The target is a bacterial CBS domain-containing protein: MEHEPLLKSLMTPFPWSIALEATADEAQALMAEHNVRHLPVTDGGELVGILTDRDLKAVLARRTDNGDGLNVRDVFLSEAFVVDIDTRLADTLLEMAERHIGSVLITRKGRLAGVLTGSDACRAFGEYLNKRFPHEPGTDAA

The starting binder is a nanobody, numbered sequentially along its chain: DVQLVESGGGLVQPGGSLRLSCAASESKYTILRMAWYRQGPGEQRELVAVIGYGGSTKYADSVKGRFTISRDNAKNMVYLLMSNLRPEDTAVYYCNRGRNAPWGQGTQVTVSS

Modelled complex:
Amino acid sequence: MEHEPLLKSLMTPFPWSIALEATADEAQALMAEHNVRHLPVTDGGELVGILTDRDLKAVLARRTDNGDGLNVRDVFLSEAFVVDIDTRLADTLLEMAERHIGSVLITRKGRLAGVLTGSDACRAFGEYLNKRFPHEPGTDAA
Amino acid sequence: DVQLVESGGGLVQPGGSLRLSCAASESKYTILRMAWYRQGPGEQRELVAVIGYGGSTKYADSVKGRFTISRDNAKNMVYLLMSNLRPEDTAVYYCNRGRNAPWGQGTQVTVSS
């Protein structure tokens, strides 16, 4: 990494998201289809919150009606770890580590632009290490 | 967990103004959408105003033109400026980040001649 990497270089752009008016069943289906455990929540393109698989399951477990009539607006969290797209990547990663945050939502003027996970950071750093310190073909454990 | 604390209520004459504040307690998270609600005597809680993280706003018809919701993201604060107050604005005012979030104690606004 000869130049300081940017948030947009590591983030996943165009993340799967869900509208505020969508049903809980639609959200669960989207999470299952794309193997994601959280969905940014939008209203007219504006980031308004996050819906996590854990929180959705917790609400559904307390209900006896199997979530009939339950919408994303009824279960989402209106708080998330959010940074503007021009925030330094290093500052973002260090804050994620210090505060034990596994993902961050990235916005441009309140609109969802991307998502960055701790796994993304780990992958990027691993790829950098392989490039800087290429390993010899492995030796079998003898 | 984010705790919200309402303040700034009081007794005011009709036509007067008041500024309510909603402070987030210590949180590692940014509060995105925030709303003010109110509950008059013997009434159900009703939505008054909404503000999004990017500054978008929506208002109940009963308060349009008289109330202004605003926010300071650096301080994690949301405000409700109430102007030209009427006796029917008398209520306990609450800020909340979603219908499933815990409610605070609210702040009393009383408009009386």

All structures and binding outcomes described here are computed, not measured.

The first step is the mutant Y29F+L32I, and its predicted binding is about the same as at the start. Both CDR1 swaps are conservative: one removes a ring hydroxyl, the other moves an aliphatic branch. Neither design can be placed reliably on the target, so there are no contacts to compare. The starting nanobody remains the current lead.

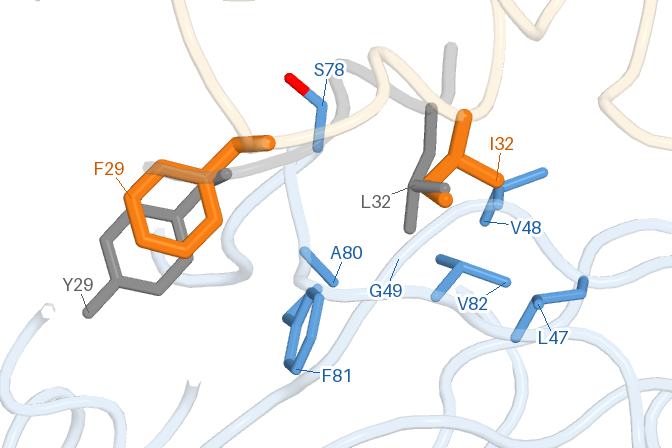
Y29F+L32I near target residues L47, V48, G49, A80 and F81, with old side chains in gray, new ones in orange and the target's residues in blue. In every panel, a dashed line is a polar contact in that particular model; the text counts only contacts that most of the models share.

Scoring R33K+G55S suggests essentially unchanged binding. The CDR1 swap keeps a positive charge, and the CDR2 swap adds a small polar side chain. The binding mode is still unresolved, and neither swap is kept.

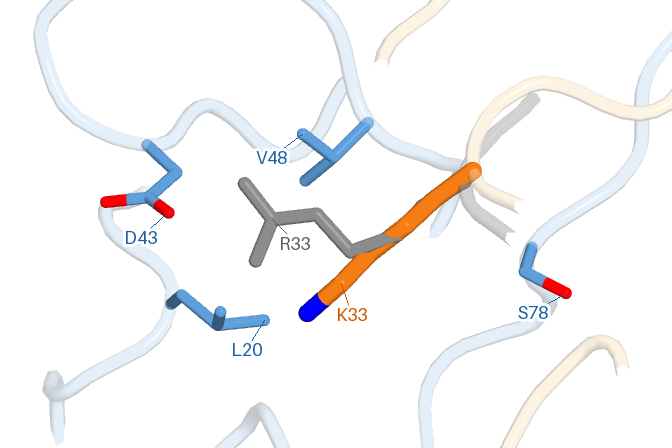
R33K near target residues L20, D43, V48 and S78.

Consider G52Y+R99W, which is predicted to improve binding greatly. The nanobody now takes up a definite position. In CDR2, Y52 lies against target E46 and V48, supplying a ring where glycine has no side chain. In CDR3, W99 replaces a flexible cation and rests on target L20, V48, F76 and S78. Covering this largely hydrophobic surface with broad rings probably anchors the binder, although the credit cannot be divided between the swaps. The pair becomes the current lead.

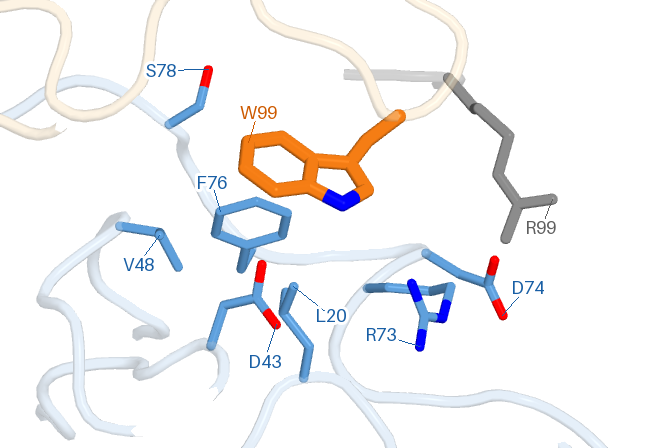
R99W among target residues including L20, V48, F76 and S78.

The Y53W variant is expected to lose affinity. At this CDR2 position, tyrosine and tryptophan both meet target V82, T107 and G110, so the contacts alone do not explain the loss. The larger indole may fit less comfortably, or the hydroxyl may be missed. Y53 stays.

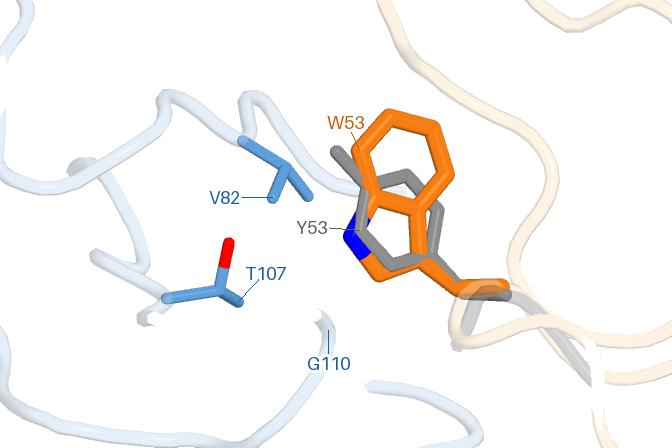
Y53W beside target residues V82, T107 and G110.

K28T+Y52G leaves the modelled hold on the target far looser than that of the current lead. Before the swaps, binder K28 lies along target R99 and forms a backbone hydrogen bond with it, while binder Y52 covers target E46 and V48. Afterward, no dependable arrangement emerges. Removing the recently acquired ring is a plausible cause, but K28T may contribute, and both are discarded.

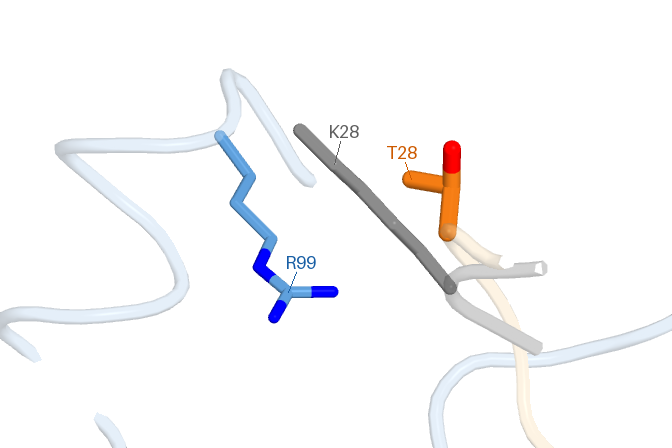
K28T beside target residue R99.

On this prediction, T30Y+G54N would make binding weaker. Binder position 30 keeps its main-chain hydrogen bond with target A80, and its new ring reaches target V82. Where binder G54 only grazes target G110, asparagine presses against it and hydrogen bonds to target E46. Meanwhile, binder Y53 loses touch with target T107. The added bulk may unseat that tyrosine, costing more than the new contacts repay. The current lead stands.

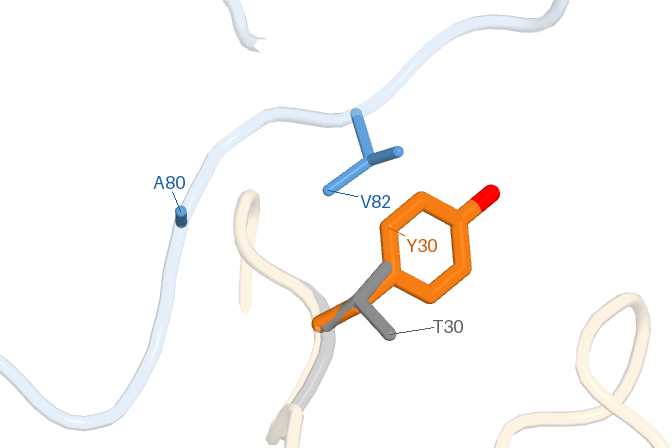
T30Y beside target residues A80 and V82.

In the mutant Y53G, predicted binding is sharply diminished. Glycine makes no lasting contact in place of the ring's packing on target V82, T107 and G110. The effects reach CDR1: binder L32 picks up target V82 but loses target G49 and its backbone bond with target S78, and binder Y29 parts from target I101. Y53 thus appears to help position the neighboring loop as well as cover its own patch, and it is retained.

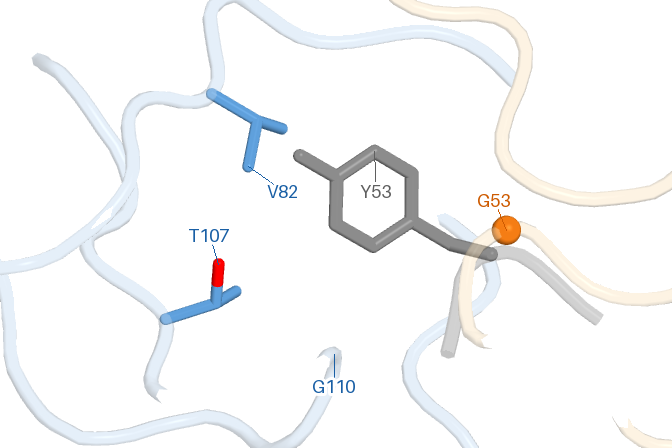
Y53G beside target residues V82, T107 and G110.

Scoring K28T+R33I suggests far poorer binding. In the current lead, K28 engages target R99, whereas R33 only brushes target V48. The variant replaces both long, positive side chains with shorter, beta-branched ones and has no trustworthy placement. K28T is common to this loss and an earlier one, which makes it suspect, but it is not tested alone. Neither swap is carried forward.

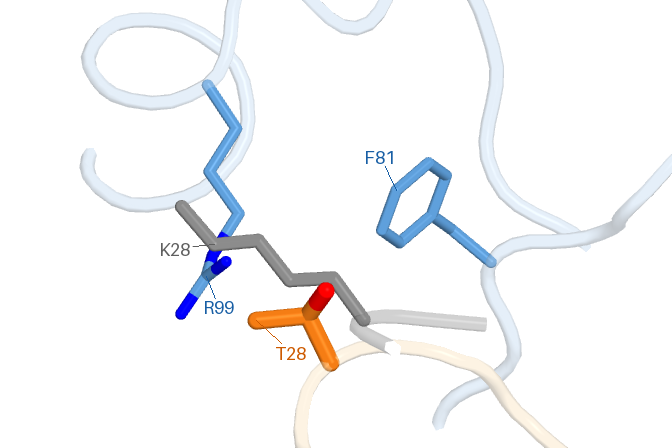
K28T near target residues F81 and R99.

Consider Y29E+L32Y, which is computed to worsen binding severely. Binder Y29 ordinarily spreads across target E79, A80, F81 and I101. Binder L32 nestles against the target strand L47, V48 and G49 while its backbone pairs with target S78. The variant cannot be placed with confidence. Glutamate would bring a charge onto a mostly nonpolar patch beside an acidic residue, and tyrosine may be too large for the leucine's space. Either could account for the result, and both are dropped.

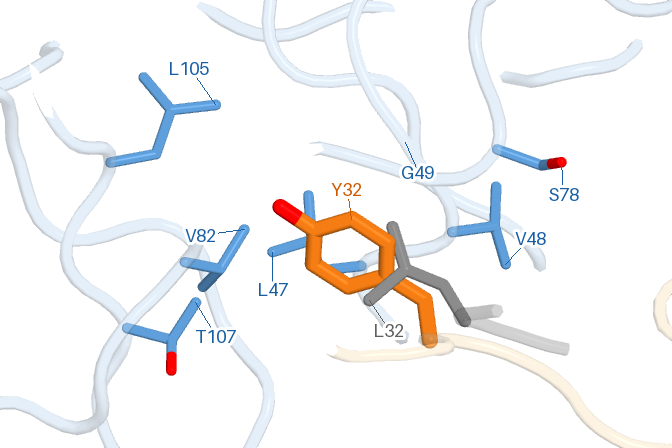
L32Y among target residues including L47, V48, G49, S78 and V82.

The I31V+G54S variant is expected to gain affinity. Valine, like isoleucine, only skims target S78 and E79. Serine trades glycine's faint contact with target G110 for a hydrogen bond to target E46 and packing against target R111. The binder's N-terminus also joins in: V2 touches target E79 and makes a backbone hydrogen bond to it, although binder D1 brings a like charge close to the same glutamate. Serine may be small enough to reach target E46 without disturbing binder Y53, but its effect is not separated from that of I31V. Both swaps enter the current lead.

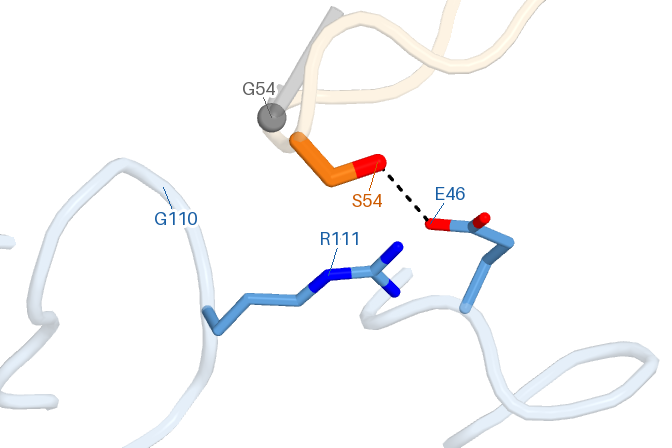
G54S near target residues E46, G110 and R111.

T30G+S54D leaves the predicted hold much looser. In the current lead, T30 pairs its backbone with target A80 and touches target V82, and S54 bonds to target E46. The variant has no well-defined binding mode. Aspartate would probably repel target E46, while glycine, though still capable of the backbone bond, may make CDR1 too flexible. Binder T30 and S54 remain.

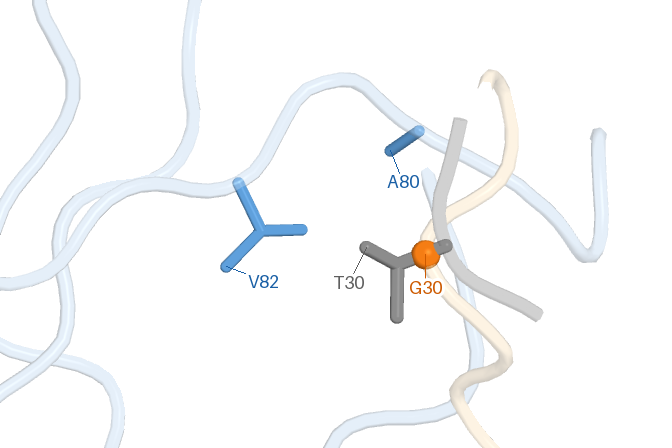
T30G near target residues A80 and V82, with the variant laid onto the earlier design's pose.

On this prediction, K28F would make binding stronger. In the current lead, the CDR1 lysine rests only on target R99. Phenylalanine keeps that contact and extends to target I101. Because the swap is made alone, the gain belongs to this position. A likely reason is that it removes a positive charge next to arginine and offers a flat, nonpolar face suited to both arginine and isoleucine. F28 joins the current lead.

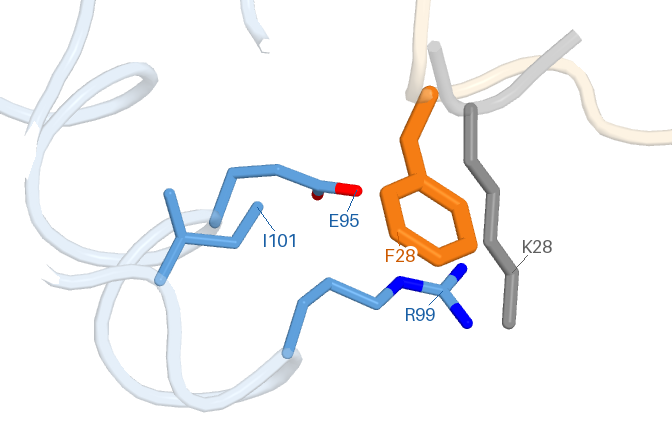
K28F near target residues E95, R99 and I101.

In the mutant Y29M, predicted binding is roughly preserved. Methionine retains target A80 and F81, gives up target I101 and picks up target E79. A flexible hydrophobic chain can apparently stand in for the ring here, but it offers no clear advantage, so Y29 stays.

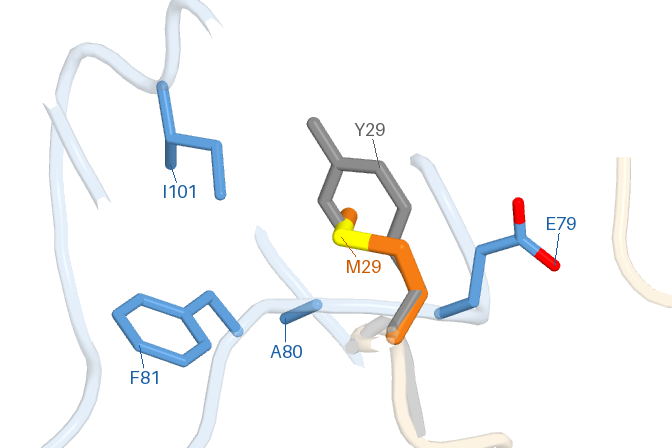
Y29M beside target residues E79, A80, F81 and I101.

Scoring V31N+Y53W suggests much poorer binding. Asparagine does not sustain even valine's light touch on target S78 and E79. Tryptophan keeps target T107 and G110 but loses target V82. The backbone hydrogen bonds from binder V2 to target E79 and from binder L32 to target S78 also disappear, and relief of the charge clash between binder D1 and target E79 evidently does not compensate. Y53W is unfavorable alone in an earlier step, and V31N may compound the harm by disturbing CDR1. Neither is kept.

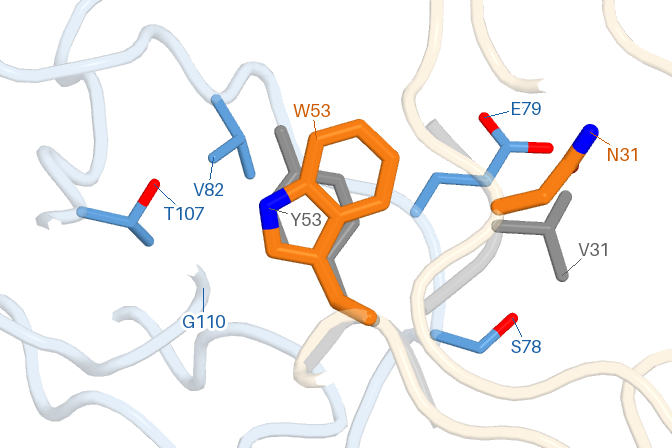
V31N+Y53W near target residues S78, E79, V82, T107 and G110.

Consider F28I+Y29F, which is predicted to leave binding about where it is. Binder I28 retains target R99 and I101 and adds target F81 and E95. Binder F29 keeps the tyrosine's partners and adds target E79. The wider contact brings no evident benefit, suggesting that this patch accepts several hydrophobic shapes. The current lead is unchanged.

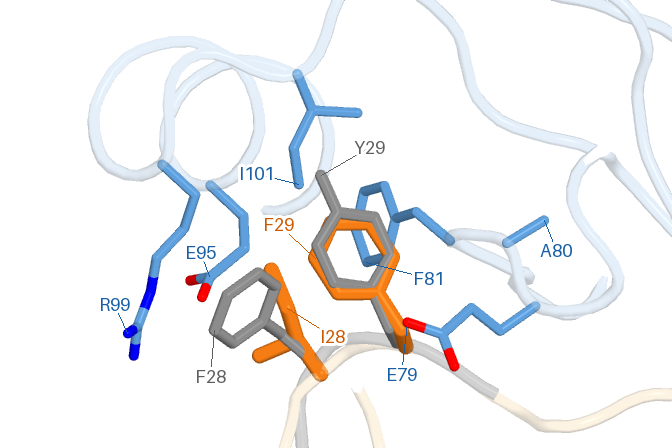
F28I+Y29F near target residues E79, A80, F81, E95, R99 and I101.

The Y53L+S54A variant is expected to lose a great deal of affinity. Leucine replaces the ring that spans target V82, T107 and G110, and alanine lacks the hydroxyl that bonds to target E46. No reliable complex results. Hydrophobicity alone may be insufficient at binder position 53, though the simultaneous loss of serine leaves that uncertain. Both swaps are set aside.

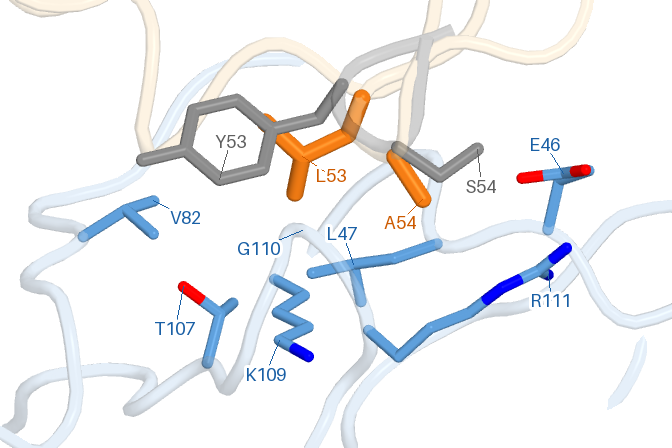
Y53L+S54A near target residues E46, V82, T107, G110 and R111, with the variant laid onto the earlier design's pose.

The best design overall carries K28F+I31V+G52Y+G54S+R99W and is predicted to bind far better than the starting nanobody: DVQLVESGGGLVQPGGSLRLSCAASESFYTVLRMAWYRQGPGEQRELVAVIYYSGSTKYADSVKGRFTISRDNAKNMVYLLMSNLRPEDTAVYYCNRGWNAPWGQGTQVTVSS

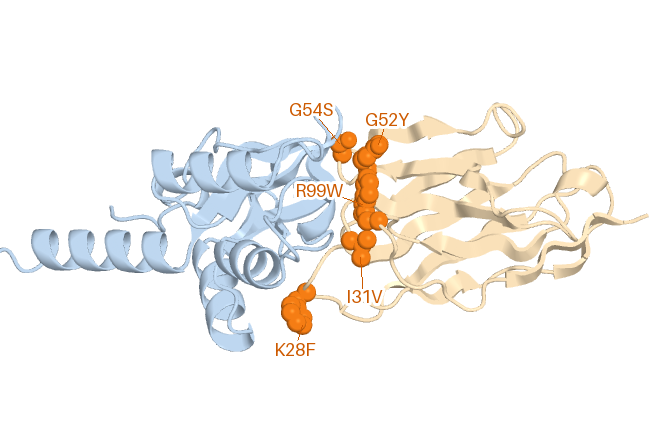
The whole final complex, with the target in pale blue, the binder in pale orange and side chains that differ from the start as orange spheres.

Against this target, the predictions favor aromatic anchors in CDR2 and CDR3. Binder Y52 covers target E46 and V48, and binder W99 covers target L20 and F76, with the evidence supporting them as a pair. Binder Y53, on target V82, T107 and G110, fares better than either tryptophan or glycine. Beside it, a small hydrogen bond donor appears suitable: binder S54, together with S56, engages target E46.

In CDR1, the predictions favor hydrophobic side chains at positions 28 and 29, with some freedom of shape, facing target F81, R99 and I101. They also favor preserving the backbone bonds from binder T30 to target A80 and from binder L32 to target S78, with a small nonpolar residue at position 31 between them. In CDR3, binder R97 adds a hydrogen bond to target S78 and a salt bridge to target E79, although no step tests its importance.

The clearest things to avoid are removing or enlarging the ring at binder position 53. Paired swaps also caution, less decisively, against acidic residues at binder positions 29 and 54, bulky rings at 30 and 32, glycine at 30 and 52, threonine at 28 and asparagine at 31. Extra contacts do not in themselves improve predicted binding, especially when they come at the expense of an existing anchor.